# Nanobody substitutions against a DUF3024 domain

The site on this DUF3024 domain-containing protein from Bacteroidota mixes nonpolar side chains, charged residues and strand backbone. A binder has to cover the greasy parts without leaving polar groups buried and unpaired.

Target sequence: MLNLAKEFKHIISSLKILKYVNERTLFTCKVIITFYNKSTLSVKEYRFANKERKYSFHWMDKNHKMIIRWDNAEHWKNISTFPHHKHIGKNVFPTTEITLEQVLIEIEKHINRPKN

Starting nanobody sequence: QVQLQESGGGLVQAGGSLRLSCAASGGTSGIYFMGWFRQAPGKEREFVAASWVVLGLTYYADSVRGRFTISRDNAKNTVYLEMNSLKPEDTAVYYCAASNRTEIRPGKPEDYKFWGQGTQVTVSS

All structures and binding outcomes here were computed, with no experimental measurements behind them. Numbering is sequential along each chain, not by an antibody scheme. Substitutions were made in the binder, always on the best design so far, and judged against it.

## Val54→Thr + Leu57→Met

In CDR2, Val54 lay against target Ile17 and Tyr20, and Leu57 against target Leu104. The pair greatly loosened the predicted grip and was dropped. No reliable pose emerged. Added polarity or methionine's flexibility may have disturbed the packing.

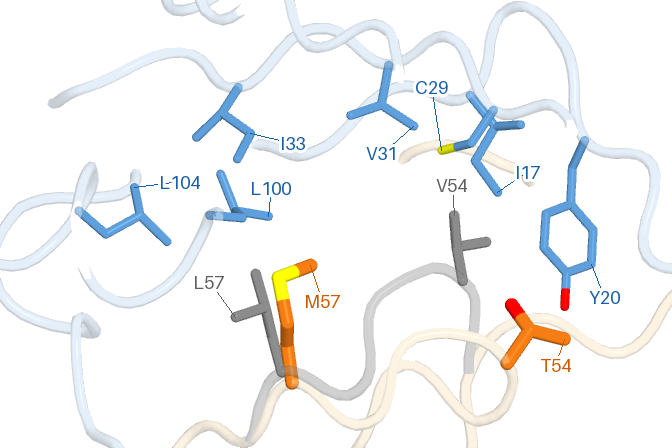
Val54→Thr + Leu57→Met overlaid on the earlier pose near target Ile17, Tyr20 and Leu104, with old side chains gray, new ones orange and target residues blue. The close-ups each come from a single predicted structure, whose polar contacts are dashed; the text goes by what most predictions agree on, which may be fewer bonds.

## Trp52→Phe + Thr58→Leu

Trp52 contacted target Leu15, Ile17 and Val31, while Thr58 grazed target Lys6 and Glu7. The substitutions pushed predicted binding upward, and both were carried forward. Phe52 kept the same partners, Leu58 brushed target Leu4 and Glu7, and Val54 gained target Cys29. The smaller ring may have let CDR2 settle closer, though neither change was tried alone.

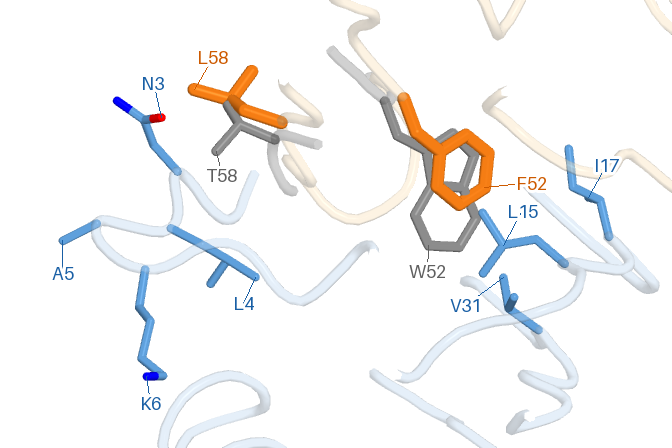
Trp52→Phe + Thr58→Leu near target Leu4, Leu15, Ile17 and Val31.

## Tyr32→Asp + Leu55→Ser + Glu103→Asp + Arg105→Asn

Tyr32 in CDR1 rested on target Ile17 and Tyr20, and Leu55 on target Val31, Ile33 and Leu100. In CDR3, Glu103 met target Lys16, and Arg105 skimmed target Ser13 and Ser14. The variant was predicted to associate far less readily and was discarded. Its placement was uncertain, plausibly because small polar residues had replaced nonpolar contact surface.

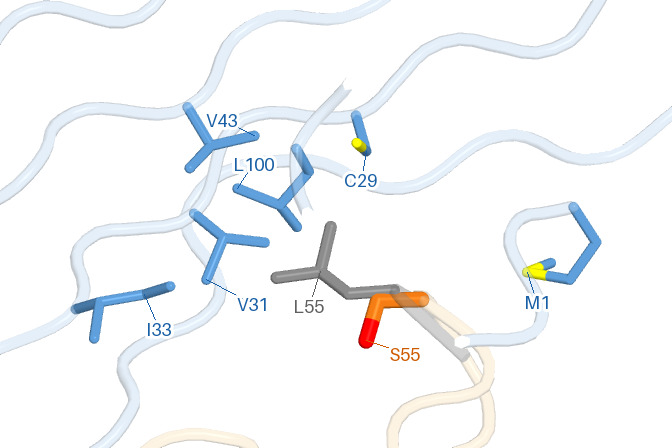
Leu55→Ser overlaid on the earlier pose near target Val31, Ile33 and Leu100.

## Gly56→Ile

Gly56 lightly touched target Met1 through Leu4. In the model, isoleucine disfavored complex formation, so glycine stayed. Ile56 found no steady partner, Leu55 lost target Ile33, and framework Tyr60 and Arg65 lost their packing against target Glu7. The loop probably needed glycine's small size or backbone freedom.

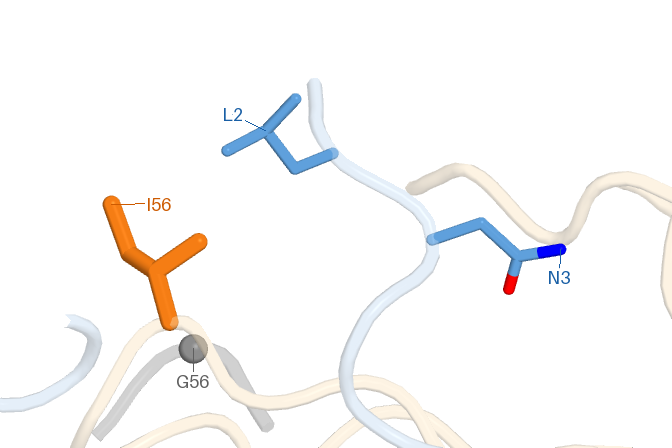
Gly56→Ile near target Leu2 and Asn3.

## Leu57→Ile + Leu58→Asp + Tyr59→Trp + Thr102→Asp

Leu57 contacted target Leu4 and Leu15, Leu58 grazed target Leu4 and Glu7, and Tyr59 lay on target Lys9 and Leu15. Thr102 formed a backbone hydrogen bond with target Ile17. The predicted grip stayed about as it was, and the set was not adopted.

Ile57 kept only target Leu4, Asp58 brushed target Glu7, and Trp59 added target Ile12. Asp102 preserved the backbone bond. Gains and losses may have cancelled.

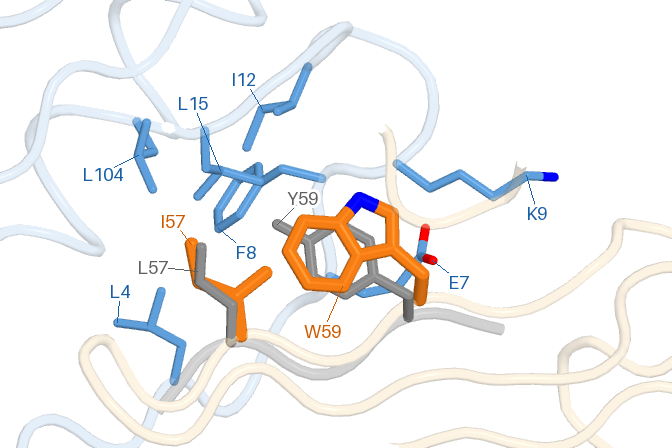
Leu57→Ile + Tyr59→Trp near target Leu4, Lys9, Ile12 and Leu15.

## Phe52→Leu + Val53→Thr + Leu55→Phe + Leu57→Glu

Phe52, Leu55 and Leu57 covered the nonpolar patch that includes target Leu4, Leu15, Val31 and Leu100, while Val53 only skimmed target Met1. Predicted binding fell steeply, and the set was dropped. The complex could not be modelled with confidence. Altered shapes and a charge beside target leucines were both plausible causes.

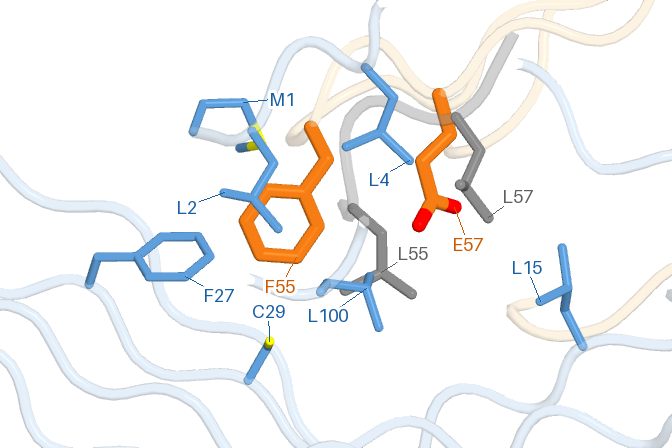
Leu55→Phe + Leu57→Glu overlaid on the earlier pose near target Leu4, Leu15 and Leu100.

## Tyr32→Asn + Leu58→Thr

Tyr32 spanned target Ile17 and Tyr20, and Leu58 sat loosely by target Leu4 and Glu7. This variant was expected to associate less readily and was not kept.

Asn32 retained only target Ile17, while Thr58 remained peripheral. Phe52 lost target Val31, Val54 lost target Cys29, and Tyr60 lost its backbone hydrogen bond to target Glu7. Removing the ring may have unsettled the neighboring loop, but position 58 could also have contributed.

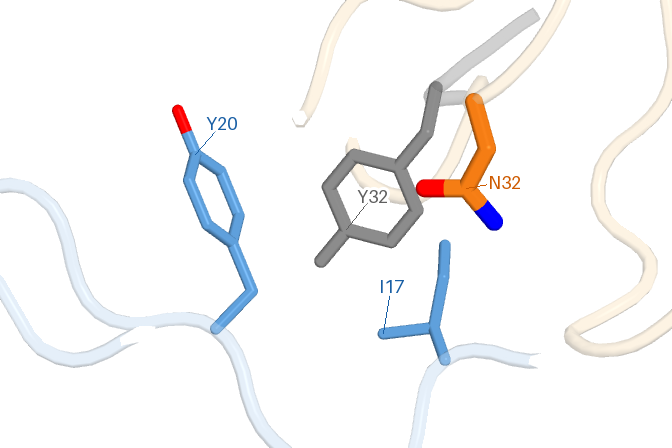
Tyr32→Asn near target Ile17 and Tyr20.

## Leu57→Asp

Leu57 sat against target Leu4 and Leu15. Aspartate strongly disfavored complex formation in the prediction, so leucine stayed. No dependable pose was found, probably because a carboxylate loses water among leucines and gains no polar partner.

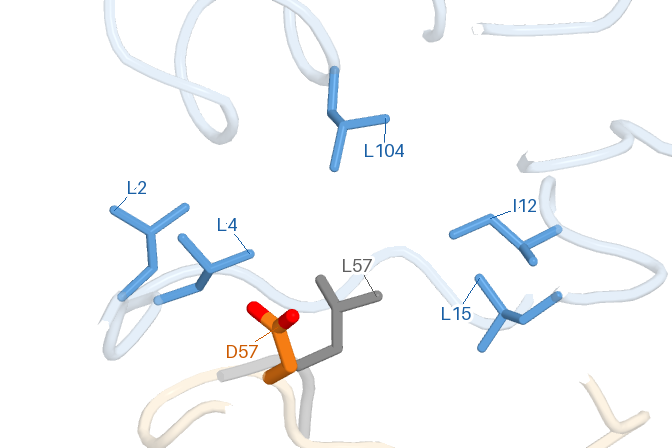
Leu57→Asp overlaid on the earlier pose near target Leu4, Ile12 and Leu15.

## Ser29→Phe + Val53→Glu + Val54→Pro + Pro106→Ala

Ser29 in CDR1 had no steady contact. Val53 grazed target Met1, Val54 met target Tyr20 and Cys29, and Pro106 brushed target Ser13 and Leu15. The predicted grip tightened, and all four substitutions were carried forward.

Glu53 lay against target Tyr20 and hydrogen-bonded to it. Pro54 kept that tyrosine but lost target Cys29, while Phe29 and Ala106 had no steady partners. The new bond and a proline-stiffened loop were plausible contributors, though neither was isolated.

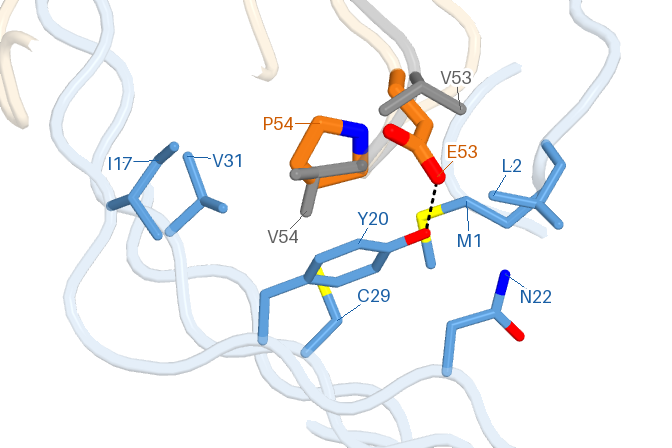
Val53→Glu + Val54→Pro near target Ile17, Tyr20 and Cys29.

## Thr102→Leu

Thr102 paired backbone to backbone with target Ile17. Leucine pushed predicted binding far downward and was rejected. The binder could no longer be placed reliably. Since aspartate had been tolerated in an earlier combination, a small polar side chain may suit this position, although the backbone contact alone did not explain the difference.

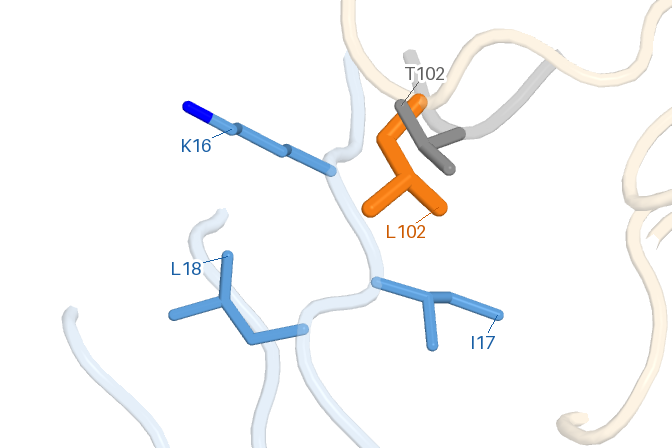
Thr102→Leu near target Lys16, Ile17 and Leu18.

## Tyr32→Arg + Phe52→Ser + Glu103→Asp + Ile104→Leu

Tyr32 and Phe52 together covered target Leu15, Ile17, Tyr20 and Val31. Glu103 hydrogen-bonded to target Ser14 and touched target Lys16, while Ile104 paired with the backbone of target Leu15. The variant was predicted to associate much less readily and was discarded. It had no trustworthy pose, perhaps because both rings were gone.

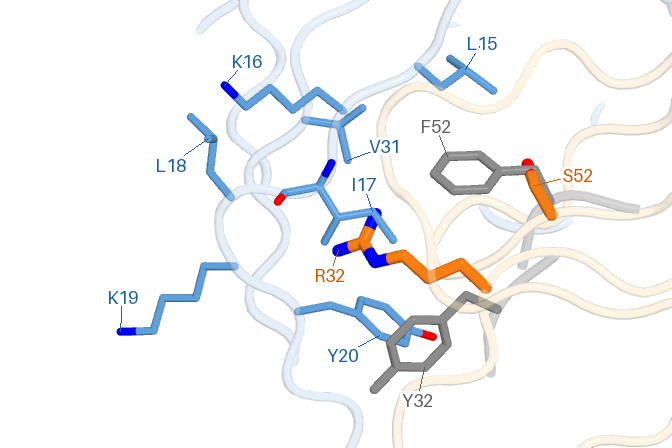
Tyr32→Arg + Phe52→Ser overlaid on the earlier pose near target Leu15, Ile17, Tyr20 and Val31.

## Leu57→Met + Glu103→Asp

Leu57 contacted target Leu4 and Leu15, and Glu103 reached target Ser14 and Lys16. The pair was computed to disfavor complex formation strongly and was dropped. No convincing complex emerged. Methionine may have fitted poorly, or aspartate may have been too short, but neither was ever tried alone.

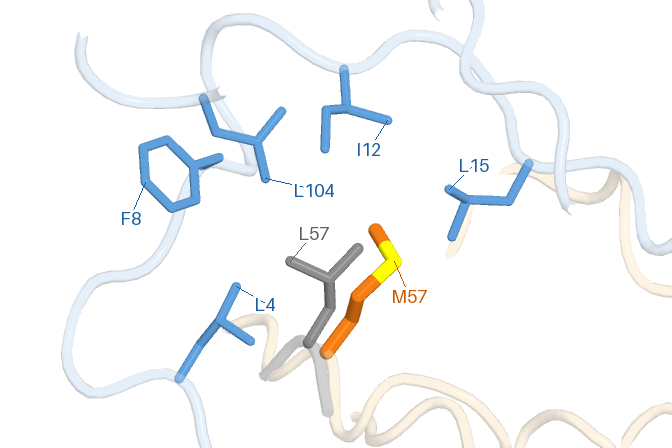
Leu57→Met overlaid on the earlier pose near target Leu4, Phe8 and Leu15.

## Leu57→Thr

Leu57 again started against target Leu4 and Leu15. Threonine greatly loosened the predicted grip, so leucine remained. The pose was unresolved. Even an uncharged polar residue did poorly here, suggesting a need for a full-sized, branched hydrocarbon side chain.

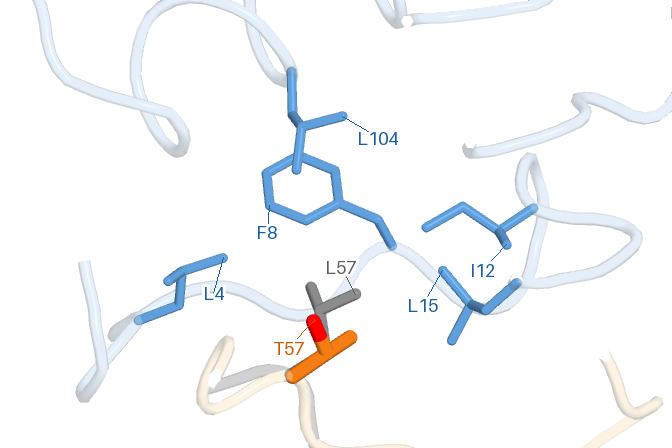
Leu57→Thr overlaid on the earlier pose near target Leu4, Ile12 and Leu15.

## Leu55→Val

Leu55 reached target Val31, Ile33 and Leu100. Valine drove predicted binding sharply downward and was not kept. Val55 held target Val31 and Leu100 but exchanged target Ile33 for Leu2. Elsewhere, Phe33 gained target Ile17 and Leu57 gained target Ile12. These gains apparently could not make up for leucine's reach and shape.

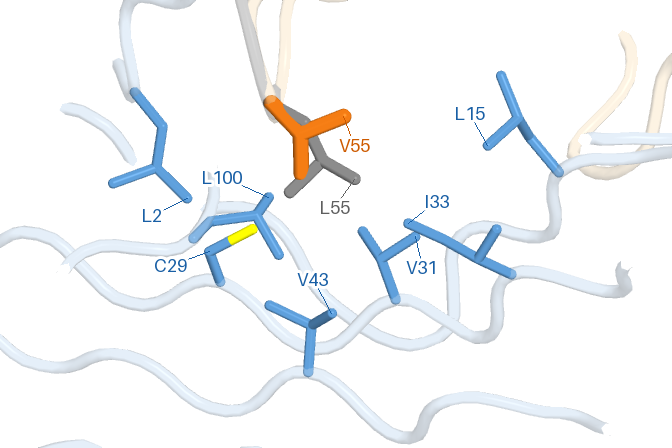
Leu55→Val near target Leu2, Val31, Ile33 and Leu100.

## Phe33→Trp + Leu58→Arg

Phe33 in CDR1 rested on target Leu15, and Leu58 grazed target Glu7. The variant was expected to associate far less readily and was set aside. Its binding position was unclear. The larger ring may have crowded the interface, though arginine could not be ruled out.

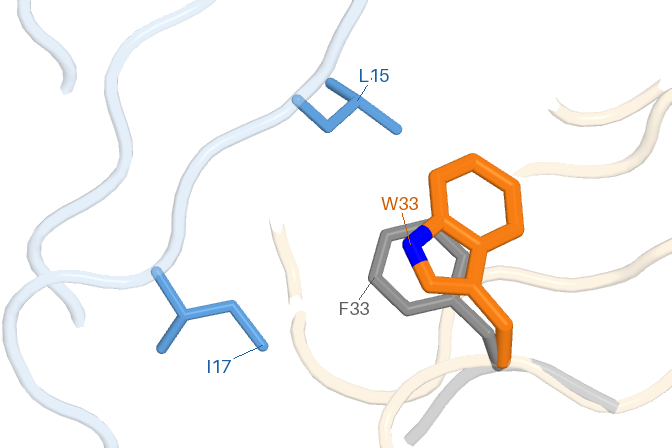
Phe33→Trp overlaid on the earlier pose near target Leu15 and Ile17.

## Tyr59→Phe

Tyr59 lay against target Lys9 and Leu15. Phenylalanine was predicted to favor complex formation and was kept. Phe59 retained both partners and added target Ile12, while Leu57 lost target Leu15. Removing the hydroxyl probably let the ring sit more comfortably against nonpolar surface.

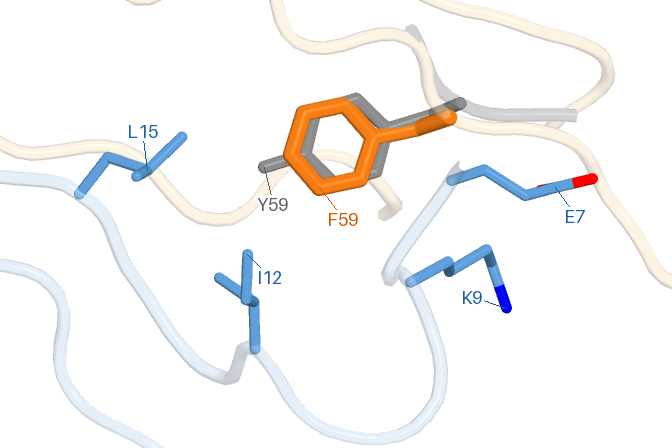
Tyr59→Phe near target Lys9, Ile12 and Leu15.

## The final design and the target's preferences

The best design overall carried Ser29→Phe + Trp52→Phe + Val53→Glu + Val54→Pro + Thr58→Leu + Tyr59→Phe + Pro106→Ala. It was predicted to bind far better than the starting nanobody, with a confidently modelled interface.

Final sequence: QVQLQESGGGLVQAGGSLRLSCAASGGTFGIYFMGWFRQAPGKEREFVAASFEPLGLLFYADSVRGRFTISRDNAKNTVYLEMNSLKPEDTAVYYCAASNRTEIRAGKPEDYKFWGQGTQVTVSS

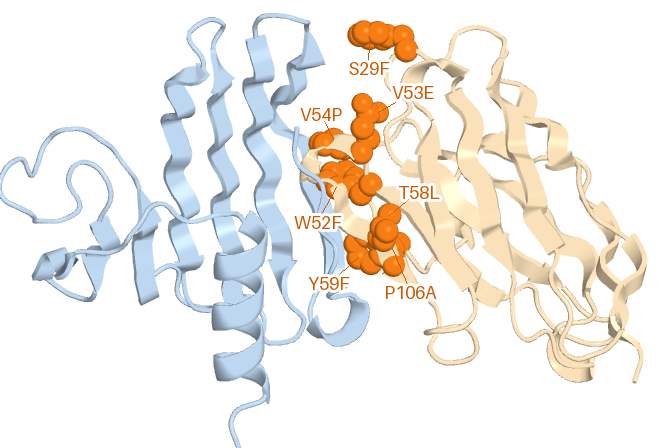
The final complex, with the target pale blue, the binder pale orange and side chains that differ from the start as orange spheres.

The predictions favored a closely fitted, largely nonpolar CDR2. Phe52 covered target Leu15, Ile17 and Val31, Leu55 reached target Val31, Ile33, Val43 and Leu100, Leu57 met target Leu4, and Phe59 covered target Lys9, Ile12 and Leu15. The rings of Tyr32 and Phe33 extended this surface, although they were only replaced in combinations.

Polar contacts surrounded that core. Glu53, beside Pro54, hydrogen-bonded to target Tyr20. Framework Asp62 bonded to target His10, and Arg65 formed a salt bridge with target Glu7. The backbones of Gly56, Thr102 and Ile104 paired with target Leu4, Ile17 and Leu15, respectively.

The predictions argued most directly against shortening Leu55, replacing Gly56 with a bulky residue, making position 57 polar, or putting leucine at 102. They favored keeping leucine at 55 and 57, glycine at 56 and a small polar residue at 102, with phenylalanine at 59.